Researcher: The binder covers a largely helical, partly hydrophobic surface on a bacterial mobilisation domain-containing protein from Bifidobacterium.

The target sequence is MSWANKRRRTVQKLVTFTPDEWERVNSLHKKVNKYTTRYRSFTVFARKMLTDGEIRVTEIRPLTDPEPIAREIDRIGVNVNQIAHWANANEHITPAQVEEIRASFDRIERLLGDLFANKRTAGKDV

The starting 68-residue minibinder is MLTPKEAAKNLEKDPTEENAEILIAALSKHNDDAVASVKSPKDKKKFKSELDKAEDALVRIFKKVFNQ

Predicted complex (target, then binder):
Amino acid sequence: MSWANKRRRTVQKLVTFTPDEWERVNSLHKKVNKYTTRYRSFTVFARKMLTDGEIRVTEIRPLTDPEPIAREIDRIGVNVNQIAHWANANEHITPAQVEEIRASFDRIERLLGDLFANKRTAGKDV
Amino acid sequence: MLTPKEAAKNLEKDPTEENAEILIAALSKHNDDAVASVKSPKDKKKFKSELDKAEDALVRIFKKVFNQ
């Protein structure tokens, strides 16, 4: 079995639902999205449920309390990609873009300072 | 290799020197890929310079935390 075959999704099946069936499925999907963003896409959610038969609650994180360091790192990744796209479209890198990168790293520095100053055994809980 | 976001989640969950090193590696890979996609040598050089400064600042934070 080749590595490429394991990564490609080539099999499609159409599934139809009654309104009652769809309400049950959608309700479960919304419940999962309340606790984690990992399965926000219906396709990802449905595939996980169909292949594994469950989504374990311990892997679900509250959406109302996002991980602040991960959020800022994700924001930096997005900004870095945006700057690369603008440079290729004959836009130059502006002083404002440089300051936004610096500000994001300053925020991460403060968040990391809080994390390590307050090392908690309970910080590993859901 | 983990994405920078995934590595940051792991570090927040379990703040170890190993997880900090994994985050730096993931972030450096992401930034290097973005720099490589820039076609103009002048823009590439400037972009890399600013990202290197930011990465170095983050590394210094981890060195203070774990090498005390």
């Amino acid at each position: 079995m080749s590595w490429a075959n394991k990564r490609r999704r080539t099999v499609q099946k159409l599934v139809t639902f009654t309104p009652d069936e769809w309400e049950r499925v959608n309700s479960l999907h919304k419940k999962v999205n309340k606790y984690t963003t990992r399965y926000r896409s219906f396709t990802v959610f449905a595939r996980k449920m169909l292949t594994d038969g469950e989504i374990r609650v311990t892997e679900i994180r509250p959406l109302t309390d996002p991980e602040p360091i991960a959020r800022e790192i994700d924001r930096i990744g997005v900004n870095v990609n945006q700057i690369a796209h603008w440079a290729n479209a004959n836009e130059h890198i502006t002083p404002a873009q440089v300051e936004e990168i610096r500000a994001s790293f300053d925020r991460i520095e403060r968040l990391l300072g809080d994390l390590f100053a307050n090392k908690r055994t309970a910080g590993k809980d859901v | 290799m983990l994405t920078p976001k995934e590595a940051a989640k792991n570090l927040e969950k379990d703040p170890t020197e190993e997880n900090a090193e994994i985050l730096i590696a993931a972030l450096s890979k992401h930034n290097d890929d973005a720099v490589a996609s820039v076609k103009s040598p002048k823009d590439k050089k400037k972009f890399k310079s600013e990202l290197d400064k930011a990465e170095d600042a983050l590394v210094r934070i981890f060195k203070k935390v774990f090498n005390q």

Modeller: The structures and binding effects are all computed, so however plausible they seem, none is measured.

Researcher: In the binder's second helix, Leu27 rests against target Phe105. What does L27V do?

Modeller: The design ranks about the same, so the start remains our baseline. The shorter valine only grazes target Ile73, which suggests the Phe105 contact is dispensable here.

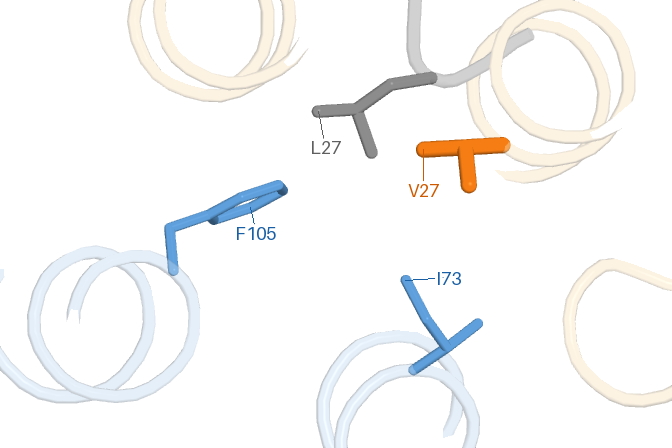
L27V near target Ile73 and Phe105, with the old side chain gray, the new one orange and target residues blue. Throughout, dashed lines are the polar contacts of just the one model drawn; the text goes by what most predictions agree on, which may be fewer bonds.

Researcher: What about P15M+L51F? Loop residue Pro15 touches target Phe116, while Leu51, in the third helix, meets target Val80 and Ile101.

Modeller: Predicted binding is far weaker. No reliable pose emerges, so contacts cannot tell us which swap is responsible.

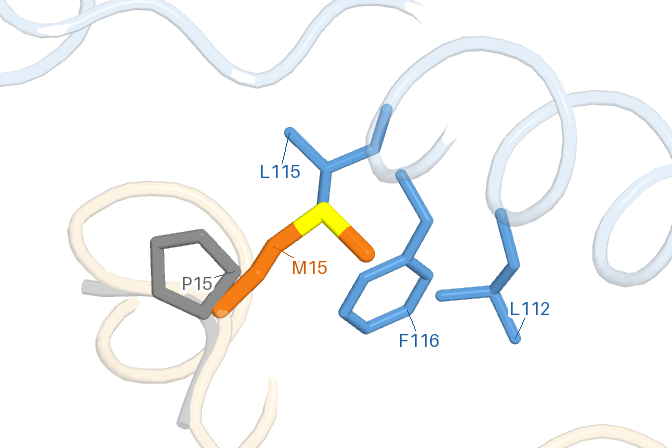
P15M, overlaid on the baseline pose, near target Leu112, Leu115 and Phe116.

Researcher: Phe47, in the third helix, lies against target Val80, Ile83, Ala84 and Ile93. How does F47L fare?

Modeller: It ranks far higher and becomes the baseline. Leucine only brushes target Ile83, Ala84, Ile93 and Ile101, so added contact doesn't explain the gain. Perhaps the ring crowds this spot.

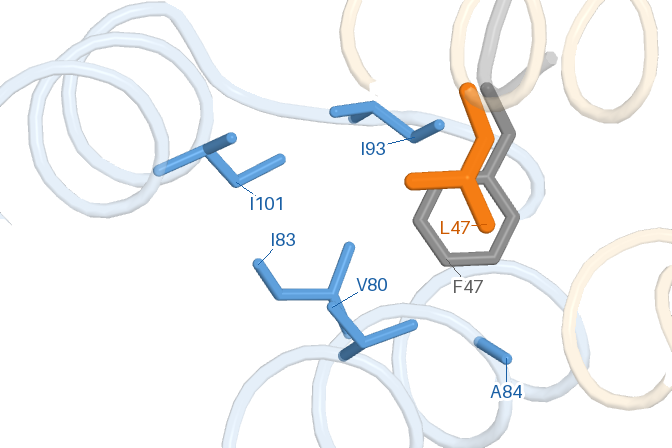
F47L among target Val80, Ile83, Ala84, Ile93 and Ile101.

Researcher: And N31F+V65Q? Asn31 in the second helix skims target Val80, and Val65 in the third touches target Phe116.

Modeller: The pair is computed to be favorable, and both are kept. Phe31 settles against target Val80 and Phe105, while Gln65 retains the Phe116 contact. Covering more hydrophobic surface may contribute, but neither swap is isolated.

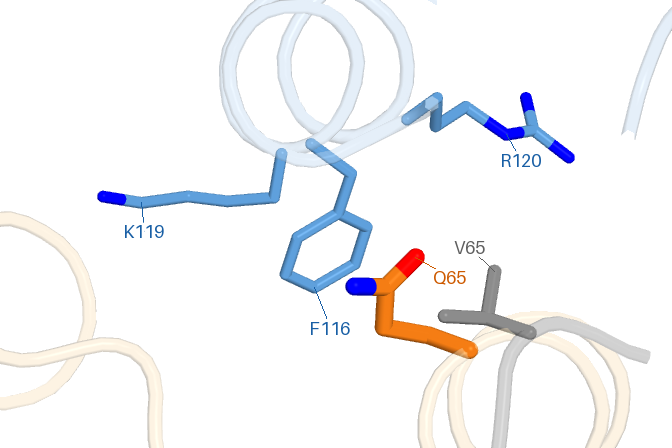
V65Q near target Phe116, Lys119 and Arg120.

Researcher: Consider E12M+H30T+K39S. Glu12, in the first helix, hydrogen-bonds to the backbone of target Ile69 and Ala70. His30 bonds to target Gly77 and Asn81, and the backbone of loop residue Lys39 to target Asn88.

Modeller: That design ranks lower. Ser39 still bonds to target Asn88, but Met12 trades hydrogen bonds for packing against target Pro66, Ile69 and Leu115, and Thr30 scarcely reaches target Gly77. Losing those polar anchors is a likely cost.

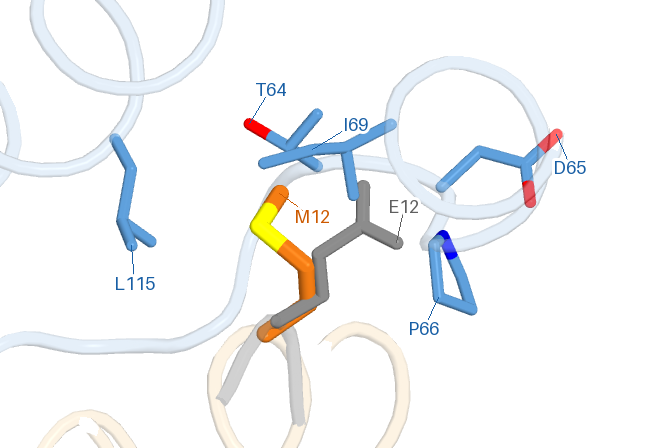
E12M near target Thr64, Asp65, Pro66, Ile69 and Leu115, with the old binder overlaid on the new pose.

Researcher: What of K5M+E50Q+L58G? Lys5 and Glu50 form salt bridges with target Asp74 and Arg102, respectively, and Leu58 leans on target Phe105.

Modeller: Together they are expected to hurt badly. Both bridges vanish, and Gly58 hardly touches target Phe105. Glycine may also loosen the third helix, so the blame could be shared.

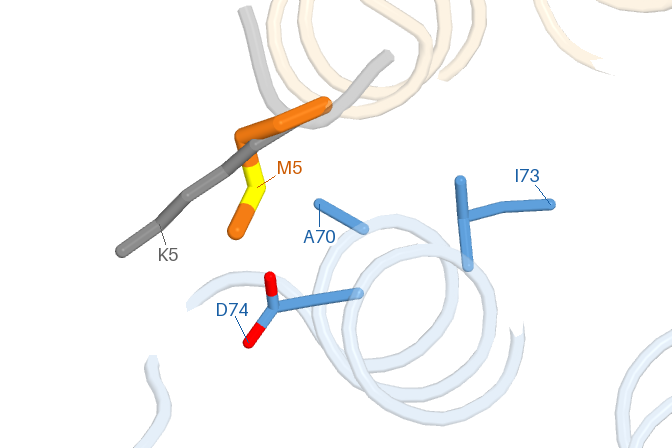
K5M beside target Ala70, Ile73 and Asp74.

Researcher: In this baseline, Leu27 contacts target Ile73, Ala54 target Phe105, and Gln65 target Phe116. What happens with L27V+A54G+Q65E?

Modeller: Predicted binding is stronger, and all three carry forward. Val27 and Glu65 keep those partners, Gly54 makes little contact, and binder Leu58 now reaches target Ile108. Less bulk at 54 might let the helix settle closer, though the credit belongs to the set.

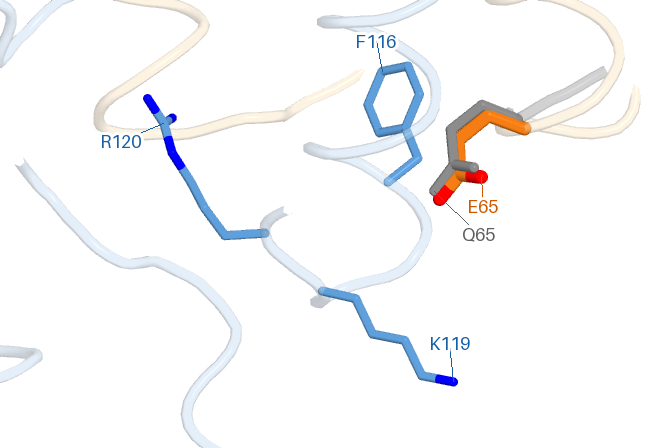
Q65E near target Phe116, Lys119 and Arg120.

Researcher: How about K5E+D43A? Lys5 pairs with target Asp74. Asp43, in the third helix, touches target Ala87, His92 and Ile93, bonding to the His92 backbone.

Modeller: The ranking barely moves, and the baseline stays. Glu5 faces a like charge and Ala43 loses the bond, while binder Ser40 gains one to the backbone of target Glu91. Neither old interaction seems essential, although that gain may compensate.

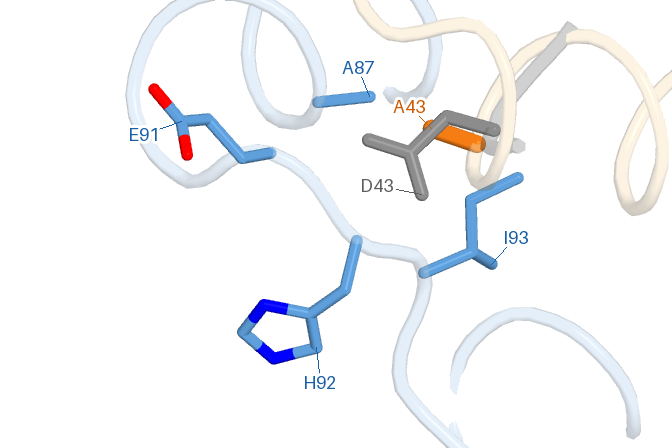
D43A beside target Ala87, Glu91, His92 and Ile93.

Researcher: And L51F+F66I? Leu51 sits against target Val80 and Ile101, and Phe66 against target Phe116.

Modeller: This is computed to be strongly unfavorable. Both keep their partners, so the contacts explain little. Both designs containing L51F fall far, hinting that the ring fits poorly, but it never appears alone.

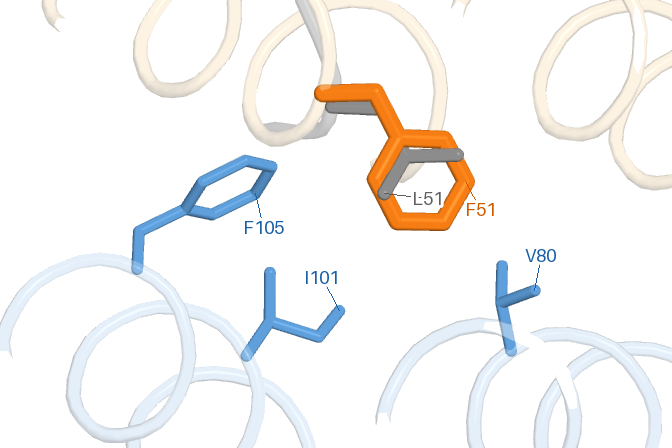
L51F near target Val80, Ile101 and Phe105.

Researcher: Take F31L+D43H+E65M. Phe31 spans target Ile76, Val80 and Phe105, Asp43 bonds to target His92, and Glu65 touches target Phe116.

Modeller: It ranks lower. Leu31 retains only target Val80, His43 bonds to the backbone of target Glu91, and Met65 keeps its partner. Binder Lys5 also loses its salt bridge and His30 its backbone bond, so several small losses may add up.

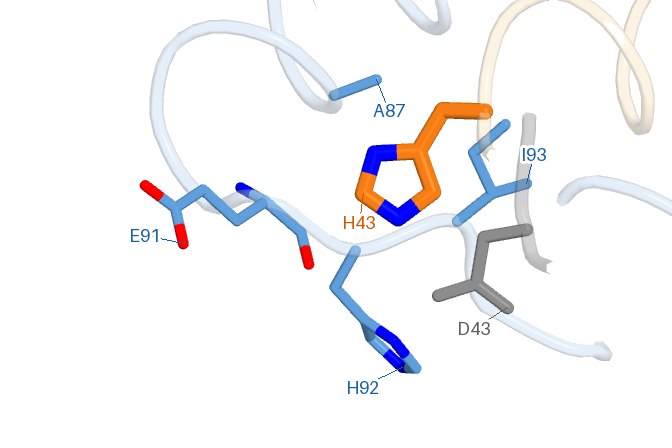
D43H beside target Ala87, Glu91, His92 and Ile93.

Researcher: What does V38N+G54F do? Loop residue Val38 covers target Ala84, and Gly54 just grazes target Phe105.

Modeller: Predicted binding is much weaker. Asn38 makes only glancing contacts. Phe54 reaches target Ile76, Phe105 and Ile108, but binder Phe31 and Leu58 lose Phe105 and Ile108, respectively. The new ring may be displacing its neighbors.

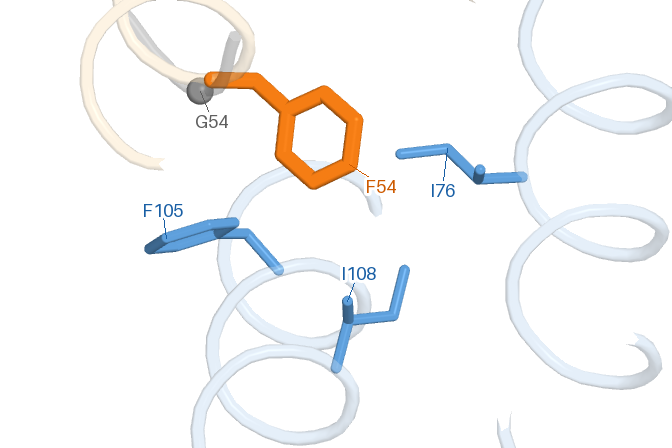
G54F among target Ile76, Phe105 and Ile108, with the old binder overlaid on the new pose.

Researcher: And F31N+A57G+E65Q? Phe31 covers the patch around target Val80, Ala57 skims target Glu109, and Glu65 meets target Phe116.

Modeller: The design ranks about level, leaving the baseline in place. Gly57 and Gln65 keep similar contacts, while Asn31 merely brushes target Val80 and Phe105. That cautions against crediting Phe31 alone for the earlier gain.

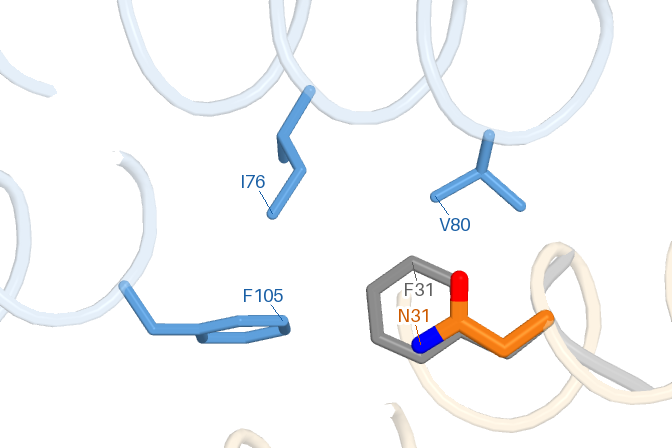
F31N near target Ile76, Val80 and Phe105.

Researcher: Lys9, in the first helix, touches target Glu67 and Ala70. What about K9R?

Modeller: It is computed to be roughly neutral and isn't kept. Arginine forms a salt bridge with target Glu67, but competition from water may leave little net benefit.

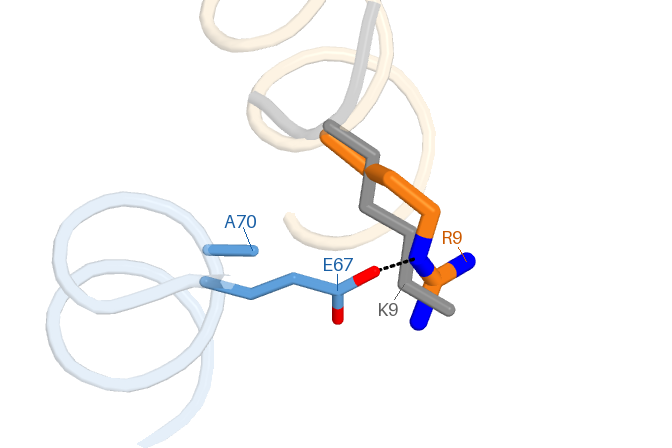
K9R beside target Glu67 and Ala70.

Researcher: How does F31S+E50D+E55D fare? Phe31 lies on its hydrophobic patch, Glu50 meets target Val98 and Arg102, and Glu55 skims target Phe105.

Modeller: It ranks far lower. Ser31 has no consistent contact, Asp50 loses the salt bridge, and Asp55 still only skims. Since a design with Asn31 holds level, the bridge is a suspect, as is the poorer helix-forming tendency of serine and aspartate.

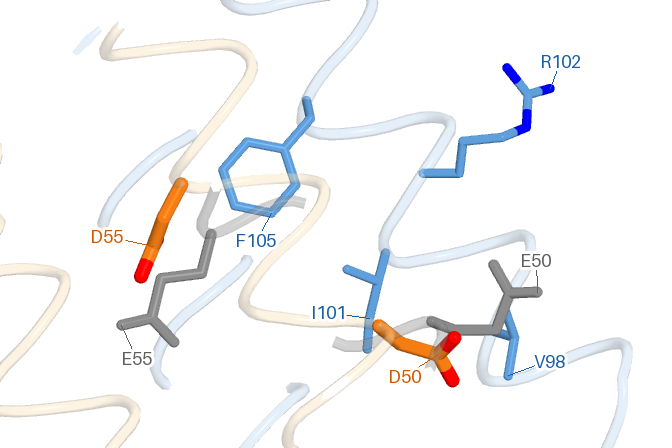
E50D+E55D near target Val98, Ile101, Arg102 and Phe105.

Researcher: Consider P15I+V27Y+D43Q. Pro15 contacts target Leu115 and Phe116, Val27 target Ile73, and Asp43 the target loop around His92.

Modeller: The combination is expected to hurt. Ile15 adds target Lys119, Tyr27 adds target Ile76 and Phe105, and Gln43 shifts the backbone bond to target Ile93. These contacts don't account for the drop, though losing proline might loosen the binder's loop.

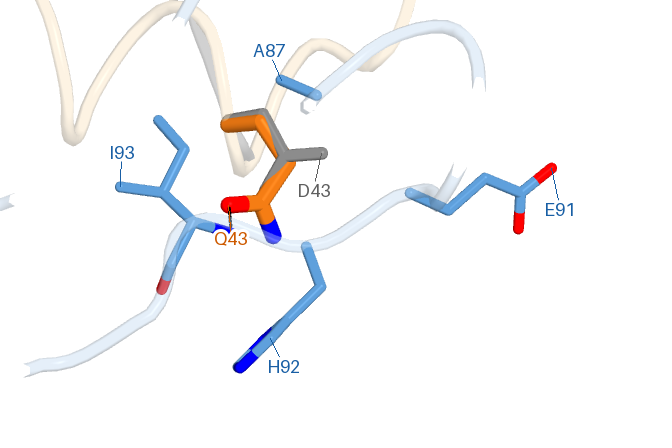
D43Q near target Ala87, Glu91, His92 and Ile93, with the old binder overlaid on the new pose.

Researcher: Ala8, in the first helix, nestles against target Ile69, Ala70 and Ile73. What does A8G do?

Modeller: Predicted binding is essentially unchanged, so alanine stays. Gly8 lightly touches target Ile69 and Ala70, and the backbone of binder Pro15 gains a bond to target Lys119, possibly offsetting the lost packing.

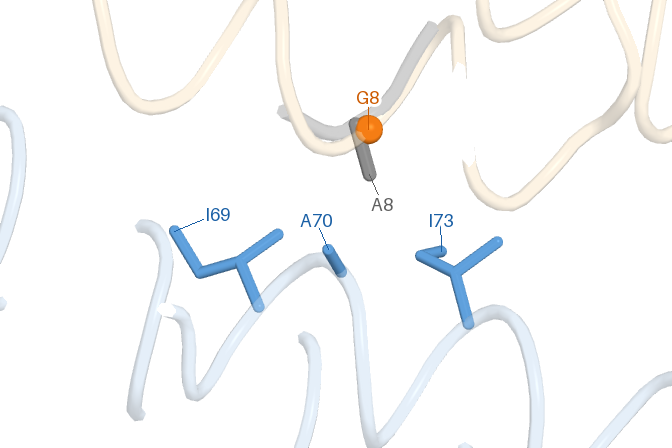
A8G beside target Ile69, Ala70 and Ile73.

Researcher: Which design ranks highest overall?

Modeller: The one carrying L27V+N31F+F47L+A54G+V65E. It ranks far higher than the start, with a confidently predicted interface.

Its sequence is MLTPKEAAKNLEKDPTEENAEILIAAVSKHFDDAVASVKSPKDKKKLKSELDKGEDALVRIFKKEFNQ

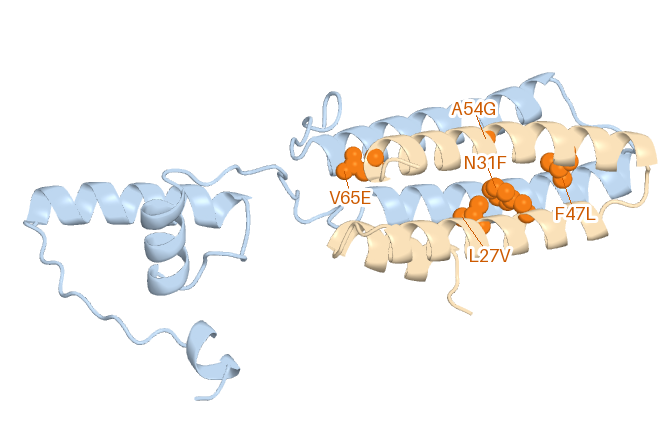
The whole final complex, with the target pale blue, the binder pale orange and side chains that differ from the start as orange spheres.

Researcher: So what does this target want from a binder?

Modeller: The predictions favor hydrophobic coverage without excess bulk. The clearest preference is leucine over phenylalanine at binder position 47. Less certainly, because swaps come in groups, they favor Leu51 against target Val80 and Ile101, Leu58 against target Phe105 and Ile108, and a tiny residue at 54. Binder Phe62 and Phe66 cover target Phe116, while Phe31 fits but appears replaceable.

Around that core, they favor keeping the hydrogen bonds of binder Glu12 and His30, and a glutamate at 50 to reach target Arg102. Salt bridges from binder positions 5 and 9 seem to matter less. They argue against aromatic rings at 51 and 54, and against stripping several polar anchors at once.